The target is a PH domain-containing protein from Hyphomicrobiales, and the chain modelled here reads: MDSISRYHLSAHEAGLWNVIDTTTGGPAEVEVDGKFMLLYKLPREEAEGWSRTLNAGLGAHRPSRAKP

The starting binder is a nanobody, numbered straight through from its first residue rather than by an antibody scheme: QVQLVESGGGLVQAGGSLRLSCAVSGRTSSIVLLGWFRQAPGKEREFVAGIWVDGGSTYVADSAKGRFTISRDNAKNSVYLQMDSLKPEDTALYYCAAYDLNLRRSRNGGLGWAYWGQGTQVTVSS

Co-folded model of the target and the binder:
Amino acid sequence: MDSISRYHLSAHEAGLWNVIDTTTGGPAEVEVDGKFMLLYKLPREEAEGWSRTLNAGLGAHRPSRAKP
Amino acid sequence: QVQLVESGGGLVQAGGSLRLSCAVSGRTSSIVLLGWFRQAPGKEREFVAGIWVDGGSTYVADSAKGRFTISRDNAKNSVYLQMDSLKPEDTALYYCAAYDLNLRRSRNGGLGWAYWGQGTQVTVSS
Repeated sequence: MDSISRYHLSAHEAGLWNVIDTTTGGPAEVEVDGKFMLLYKLPREEAEGWSRTLNAGLGAHRPSRAKP
Repeated sequence: QVQLVESGGGLVQAGGSLRLSCAVSGRTSSIVLLGWFRQAPGKEREFVAGIWVDGGSTYVADSAKGRFTISRDNAKNSVYLQMDSLKPEDTALYYCAAYDLNLRRSRNGGLGWAYWGQGTQVTVSS
């Protein structure tokens, strides 16, 4: 059981997937080329790639800024 | 505009079950995710379960996996958290929340969970 993984895949609809940031409970947010992108409603292979990259500590994920 | 009202909390013995309800009013199309959080005394608020408005898929935090189920009744504009096999560690104030794509706190704030209920207390005795 990989209960310590921060980023989890969540199915959406029509073959699309989300990457969930378990520290916020919502879609992960990453910065690519100076632009913020939500990992929301992605093709499955893309979501899987992001999940692997972010859980390995790679990639440009955003830290949590504040709780509501 | 958007209001969330939780109910269904209470005192239950370990191993027991509760179902929490959240009445949602004023929902907008930019709300894409509904969820449950909890906060135990002396701890930070933590995510418990979420359900996507489109398609209705769900996910649950590791601490609740296999024990809690989130569901929704669109006709009643309600979200539920079915809590089974309760443990004393589940004792907390439980909050319903809504994630809004458009109401990030700043252009780089990123939280998205813009709307919160006042919470309902769940107490699990040993």

Nothing you are about to hear has been tested at the bench: the structures, and every effect on binding, are a model's predictions.

Let's begin with a variant that carries two mutations, arginine in place of Leu33 in CDR1 and leucine in place of Trp113 in CDR3. It is strongly disfavored by the calculation, so the parent sequence stays as it is. In the parent, Leu33 makes only slight contact with the target's Gly25, Gly26 and Pro27. Trp113 does more: its side chain hydrogen-bonds to the backbone of the target's Thr24 and lies against Gly25. With both mutations in place, the model no longer settles on a trustworthy complex. Leucine cannot form a side-chain hydrogen bond, which may contribute, but the pair doesn't tell us which mutation does the harm.

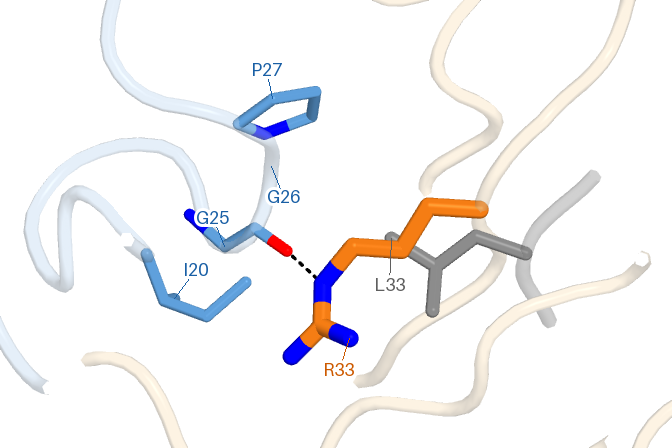
Arginine in place of Leu33, with the old side chain in gray, the new one in orange and the target's Ile20, Gly25, Gly26 and Pro27 in blue. Each close-up shows one of several predicted models, with close polar atoms joined by dashes; some don't hold up in repeat predictions, and the text doesn't count them.

The next variant has serine in place of Gly110, further along CDR3. The computed effect is close to nil, and the parent sequence is kept. Gly110 only grazes the target's Glu29 and Arg62, and the serine finds no lasting contact of its own. A small polar side chain that meets nothing probably has little to add or to spoil.

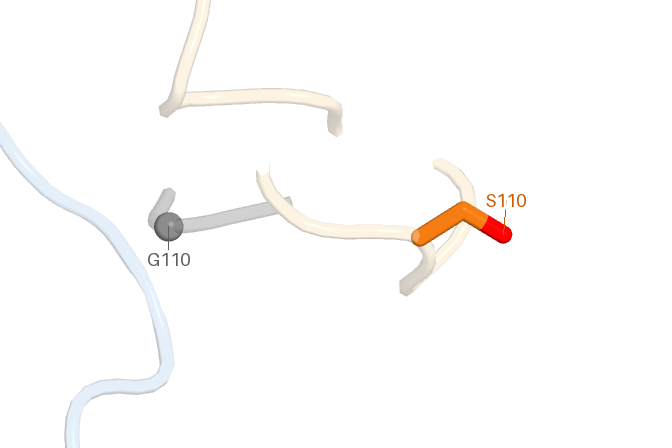
Serine in place of Gly110, with the old binder laid onto the new pose and no target residue close enough to be drawn.

Right beside it in CDR3 is Leu111, and here is glycine in place of Leu111. The modelled interface neither improves nor deteriorates to any real degree, so this mutation is not carried forward. Leu111 has no lasting contact with the target, and neither does the glycine. Removing a side chain that isn't engaged seems, reasonably enough, to cost nothing.

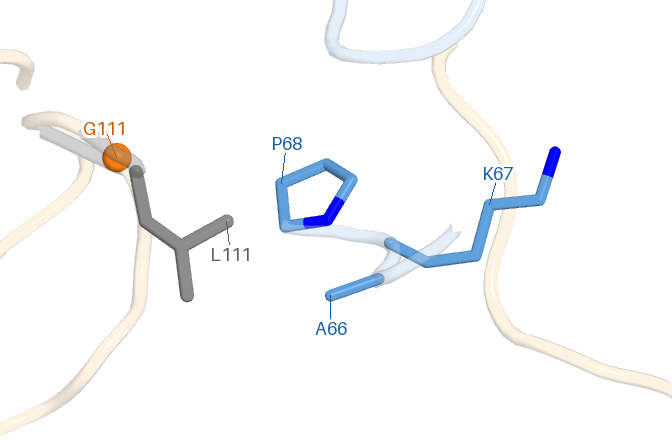
Glycine in place of Leu111, with the target's Ala66, Lys67 and Pro68 drawn.

Now two mutations in CDR2 arrive together: tyrosine in place of Ser57, and threonine in place of Tyr59. This variant is computed to be unfavorable, and the parent sequence stands. Ser57 starts with a side-chain hydrogen bond to the backbone of the target's Ala11, and the larger tyrosine gives that up for faint contact with Ser10 and Ala11. Tyr59 starts against Ile20 and Gly25, with a hydrogen bond to Gly25's backbone; threonine keeps only Ile20. Elsewhere Leu111 gains contact with Thr24, evidently not enough to compensate. Threonine is simply smaller than tyrosine, which fits the lost contact, though the two mutations cannot be separated.

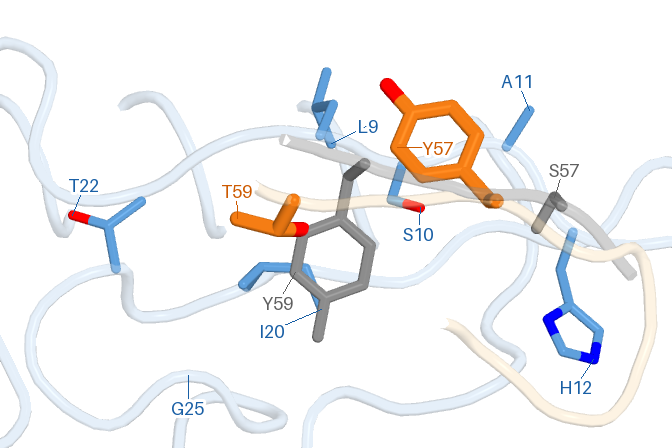
Tyrosine in place of Ser57 and threonine in place of Tyr59, with the target's Leu9, Ser10, Ala11, His12, Ile20, Thr22 and Gly25 drawn.

Back to position 111, this time with phenylalanine in place of Leu111. The calculation is indifferent, and the mutation is left behind. The new ring does reach the target, resting against Glu29, where leucine touched nothing steadily. At the same time, the salt bridge between the binder's Asp54 and the target's Lys41 disappears from the model. One contact gained and one lost may roughly cancel.

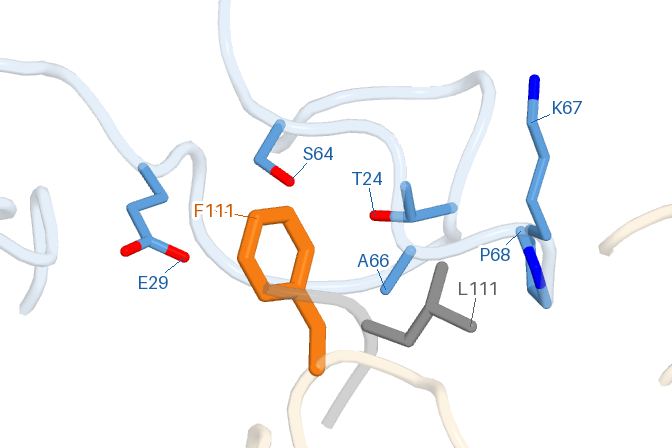
Phenylalanine in place of Leu111, with the target's Thr24, Glu29, Ser64, Ala66, Lys67 and Pro68 drawn.

The following variant changes two CDR3 residues, with phenylalanine in place of Arg104 and proline in place of Gly109. It is favored by the calculation, and both mutations go into the parent sequence. Arg104 had a salt bridge with the target's Glu29. Phenylalanine gives up that charge pairing but lies across Glu29, Phe36, Met37 and Leu38, while Pro109 now meets Phe36, where glycine had only brushed Arg62 and Arg65. Around them, Tyr99 reaches Leu38, and the backbones of Asp54 and Gly110 hydrogen-bond to His12 and Glu29. Trp52 loses its contact with Ile20. A nonpolar ring plausibly suits Phe36, Met37 and Leu38 better than a charge does, but the two mutations share the credit.

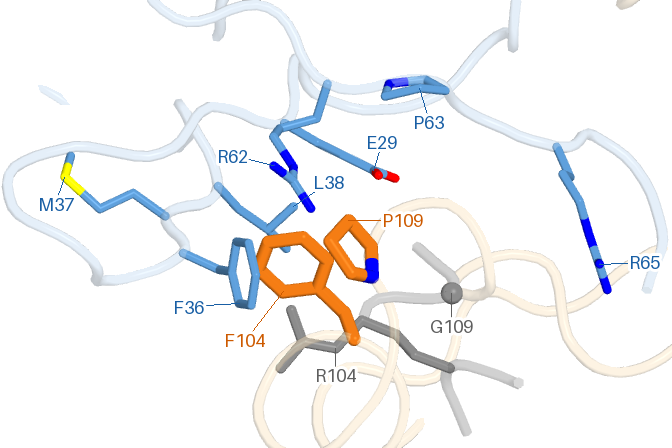
Phenylalanine in place of Arg104 and proline in place of Gly109, with the target's Glu29, Phe36, Met37, Leu38, Arg62, Pro63 and Arg65 drawn.

From this new parent, a single mutation in CDR3: valine in place of Trp113. The modelled interface deteriorates badly, and the tryptophan is retained. Trp113 hydrogen-bonds to the backbone of Thr24 and covers Gly25 and Gly26 on the target. With valine, the prediction offers no complex it can stand behind. Valine is much smaller and has nothing to hydrogen-bond with, and since it is the only change, the loss belongs to this position.

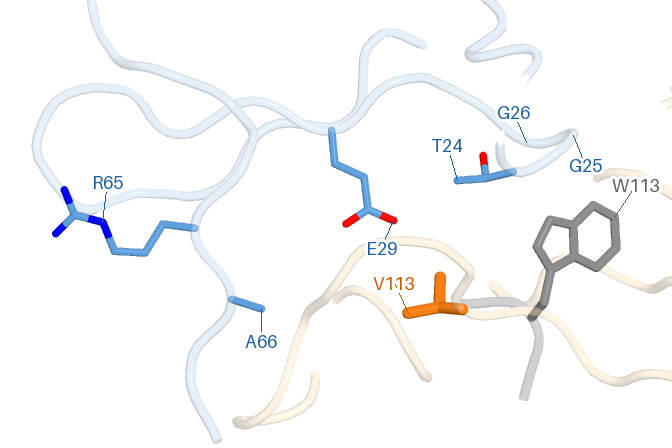
Valine in place of Trp113, with the target's Thr24, Gly25, Gly26, Glu29, Arg65 and Ala66 drawn.

Next, isoleucine in place of Trp52 in CDR2 comes together with asparagine in place of Phe104 in CDR3. The pair is computed to be highly unfavorable, so neither is adopted. Trp52 had been lying against the target's His12, Asn18, Pro27 and Tyr40, and isoleucine manages only glancing contacts. Asn104 keeps Leu38 but not Glu29, Phe36 or Met37. Val32, Leu33 and Asp54 pick up contacts with Tyr40, Pro27 and His12, yet Asp54 loses its salt bridge with Lys41 and its backbone hydrogen bond to His12, and Tyr99 loses Leu38. Both new side chains are smaller than the rings they replace, a likely handicap, though their shares can't be told apart.

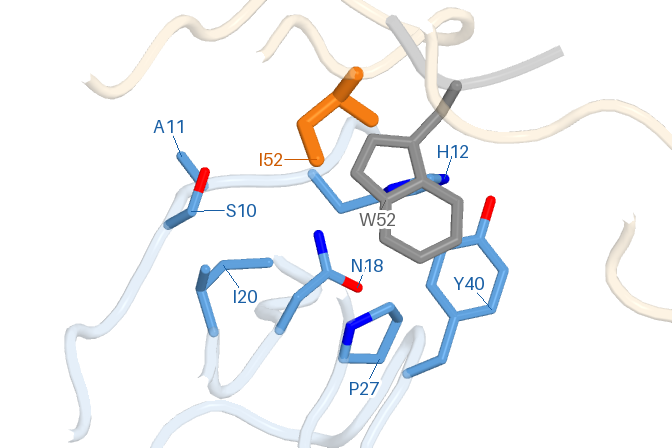
Isoleucine in place of Trp52, with the target's Ser10, Ala11, His12, Asn18, Ile20, Pro27 and Tyr40 drawn.

Here is another CDR3 pair, tyrosine in place of Leu111 and valine in place of Trp113. It is heavily disfavored by the calculation, and the parent sequence is unchanged. Leu111 had no lasting contact to lose, whereas Trp113 had its hydrogen bond to Thr24's backbone and its cover over Gly25 and Gly26. The model gives no dependable placement for either new side chain. Valine at 113 does comparable damage alone, so it probably accounts for much of this; what tyrosine does at 111 remains unknown.

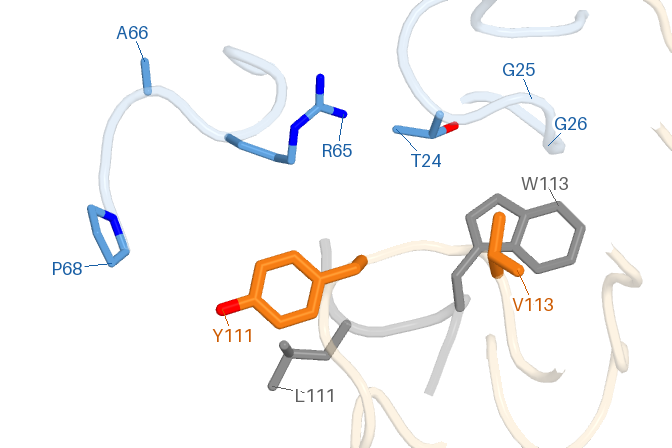
Tyrosine in place of Leu111 and valine in place of Trp113, with the target's Thr24, Gly25, Gly26, Arg65, Ala66 and Pro68 drawn.

Two tyrosines change in the next variant: methionine in place of Tyr59 in CDR2, and glycine in place of Tyr99 in CDR3. The modelled interface deteriorates sharply, and both tyrosines stay. Tyr59 touches the target's Ile20 and Gly25 and hydrogen-bonds to Gly25's backbone. Tyr99 rests on Pro27 and Leu38 and hydrogen-bonds to Glu29. No reliable complex comes back with both gone. Neither methionine nor glycine has a hydroxyl, so both hydrogen bonds would be forfeited, but the blame can't be divided.

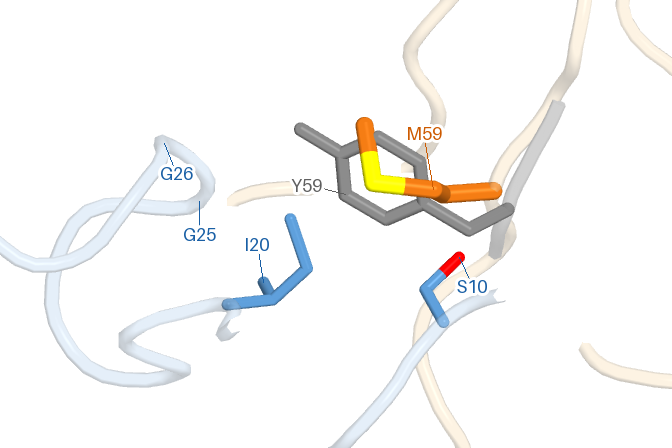
Methionine in place of Tyr59, with the variant laid onto the earlier design's pose and the target's Ser10, Ile20, Gly25 and Gly26 drawn.

Tyr99 changes again, with tryptophan in its place, alongside arginine in place of Trp113. This too is computed to be very unfavorable, and the parent sequence holds. What is at stake is Tyr99's contact with Pro27, Leu38 and Glu29, and Trp113's with Thr24, Gly25 and Gly26. The predicted complex is not one to trust, so there are no new contacts to read. Arginine puts a charge where an aromatic ring had been, which may be enough to hurt; whether tryptophan at 99 matters is left open.

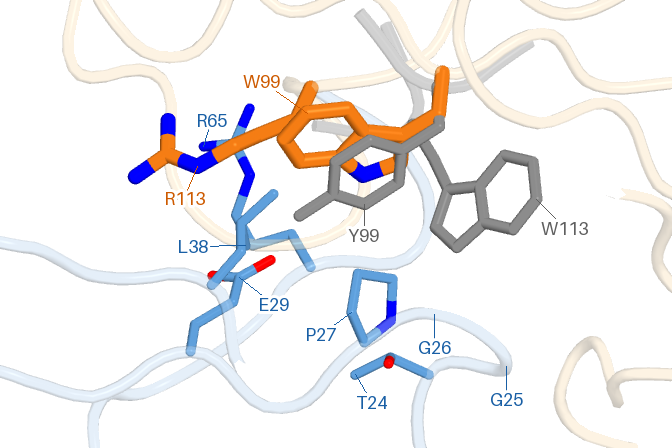
Tryptophan in place of Tyr99 and arginine in place of Trp113, with the variant laid onto the earlier design's pose and the target's Thr24, Gly25, Gly26, Pro27, Glu29, Leu38 and Arg65 drawn.

Now position 99 by itself: histidine in place of Tyr99. The mutation is disfavored by the calculation, and it is dropped. Histidine still lies against the target's Leu38, but contact with Pro27 and the hydrogen bond to Glu29 are gone. It is a ring, but a smaller and more polar one than tyrosine's, which may be why it covers less here.

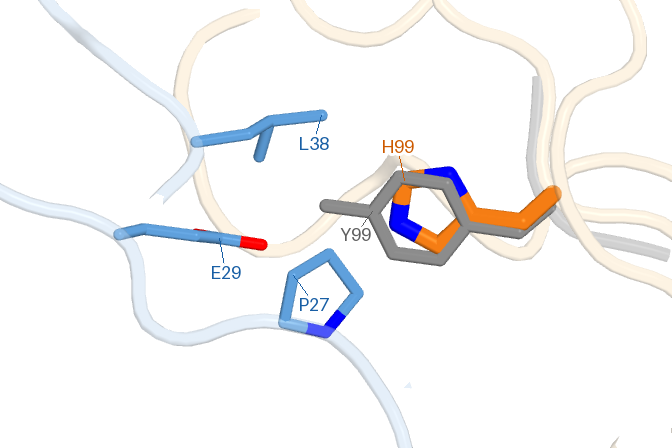
Histidine in place of Tyr99, with the target's Pro27, Glu29 and Leu38 drawn.

Next door to Pro109 in CDR3, this variant has glycine in place of Asn108. It is computed to be favorable, and the glycine joins the parent sequence. Asn108 touched Phe36 in the starting design, but by now it has no lasting contact with the target. Glycine just skims Phe36, while neighboring Pro109 adds Glu29 to its contacts. Losing an idle polar side chain may help the loop sit closer, though contacts this modest don't fully explain the gain.

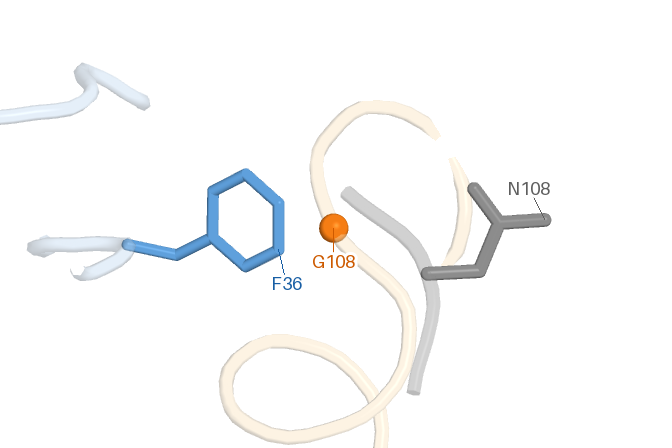
Glycine in place of Asn108, with the target's Phe36 drawn.

Pro109 is next, with glutamate in its place. The modelled interface deteriorates, and the proline remains. It had been resting on the target's Glu29 and Phe36; glutamate only grazes Glu29 and Pro63. Ser57 gains a hydrogen bond to Ala11's backbone, which doesn't rescue the variant. Placing one negative charge near another is a plausible cause.

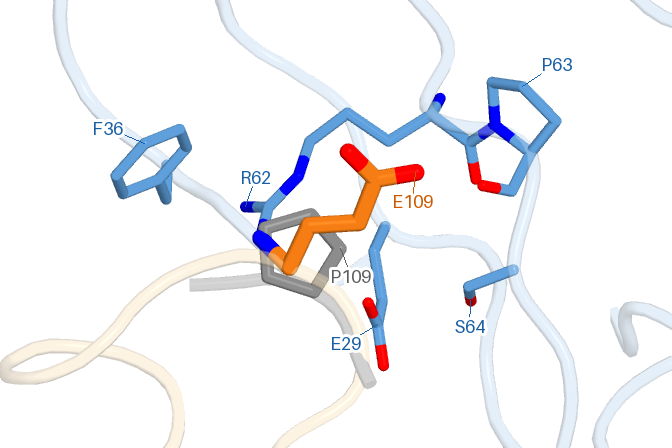
Glutamate in place of Pro109, with the target's Glu29, Phe36, Arg62, Pro63 and Ser64 drawn.

At position 104, consider lysine in place of Phe104. The calculation disfavors it strongly, so the phenylalanine is kept. Lysine does form a salt bridge with the target's Glu29 and still touches Leu38, but Phe36 and Met37 are abandoned. Trp52 and Ser57 gain contacts with Ser10, Ile20 and Ala11, while Tyr99 loses both Glu29 and Leu38, and Asp54's backbone lets go of His12. A charge next to so much nonpolar surface probably costs more than the salt bridge returns.

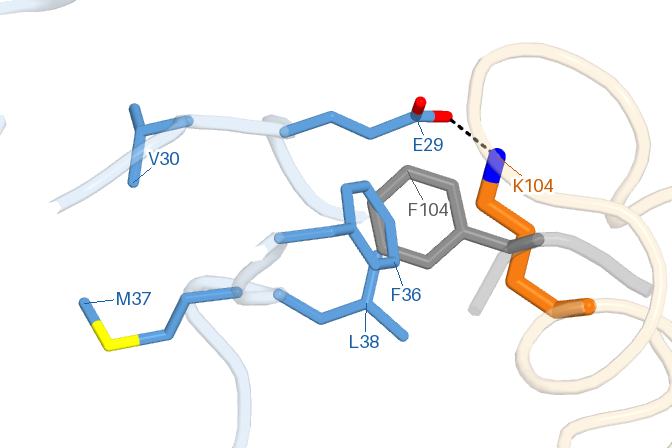
Lysine in place of Phe104, with the target's Glu29, Val30, Phe36, Met37 and Leu38 drawn.

Over in CDR2, the next variant has serine in place of Gly55. The modelled interface improves, and serine enters the parent sequence. Gly55 merely brushed the target's Glu13. Serine turns to His12 instead, hydrogen-bonding to both its side chain and its backbone and resting against it. Neighboring Asp54 trades its backbone hydrogen bond to His12 for one from its side chain. The likely reason is simple: serine brings a hydroxyl, and glycine has no side chain to offer.

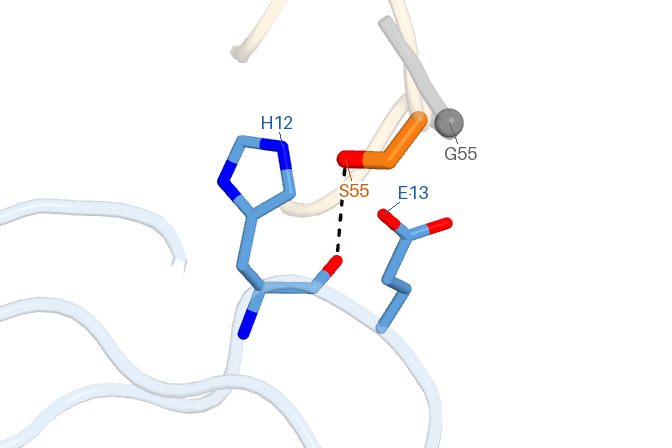
Serine in place of Gly55, with the target's His12 and Glu13 drawn.

Two residues earlier in CDR2 comes threonine in place of Val53. The result is a draw, and valine stays. Neither side chain has lasting contact with the target, so swapping a nonpolar one for a similarly sized polar one presumably has little to act on.

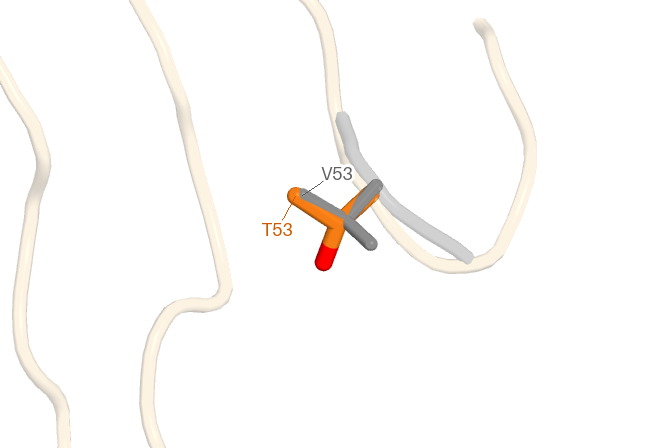
Threonine in place of Val53, with no target residue close enough to be drawn.

Finally, glycine in place of Leu111 returns, now in the updated parent sequence. Once more there is no meaningful computed difference, and leucine is retained. The side chain is as disengaged from the target as before, so its removal is still, in all likelihood, inconsequential.

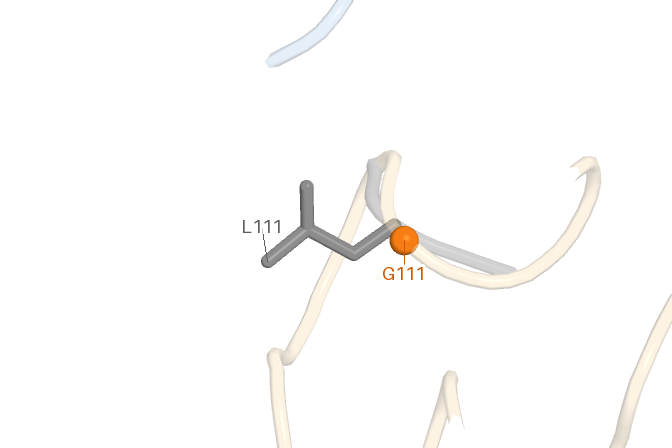
Glycine in place of Leu111, with no target residue close enough to be drawn.

So the overall best is the parent sequence as it stands after serine at 55. It carries four mutations: serine for Gly55, phenylalanine for Arg104, glycine for Asn108 and proline for Gly109. The calculation favors it over the starting design by a large margin, and its modelled complex is a confident one: QVQLVESGGGLVQAGGSLRLSCAVSGRTSSIVLLGWFRQAPGKEREFVAGIWVDSGSTYVADSAKGRFTISRDNAKNSVYLQMDSLKPEDTALYYCAAYDLNLFRSRGPGLGWAYWGQGTQVTVSS

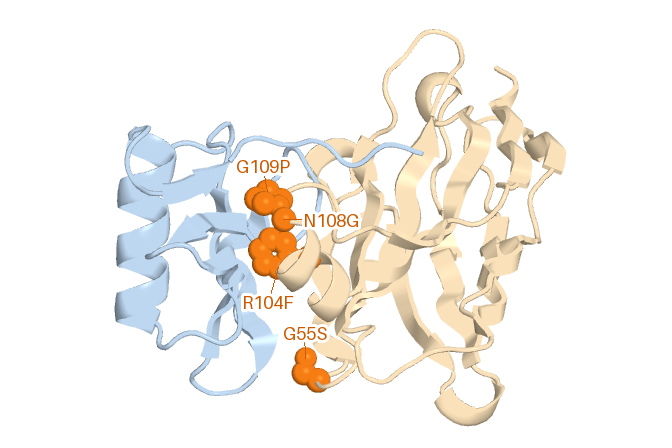
The whole final complex, with the target in pale blue, the binder in pale orange, and the side chains that differ from the start shown as orange spheres.

What, then, do the predictions say this target wants from a binder? Above all, they favor aromatic side chains in CDR3. Position 113 wants tryptophan, over the target's Thr24, Gly25 and Gly26; valine alone is enough to undo the modelled complex. Position 99 wants tyrosine, which combines contact with Pro27 and Leu38 with a hydrogen bond to Glu29, and histidine falls short. Position 104 wants phenylalanine against Phe36, Met37 and Leu38. Lysine fails there even with a salt bridge to Glu29, so charge pairing is no substitute for nonpolar cover. Phenylalanine's own gain, remember, arrived together with Pro109.

At 109, proline is preferred to glutamate, and a negative charge near Glu29 is best avoided. Glycine suits 108, for reasons the contacts only partly show.

In CDR2, a small hydroxyl side chain at 55 serves His12 well. Asp54 pairs with Lys41 in the final model despite having Glu13 nearby, though no variant tests it directly. Trp52, Ser57 and Tyr59 look worth keeping, but with less certainty, because they changed only in pairs. The same doubt hangs over arginine at 33.

Positions 53, 110 and 111 tolerate the single changes tried, and seem to offer little leverage. The predictions favor spending effort where side chains meet the target: broad aromatic cover in CDR3, and a well-placed polar group facing His12.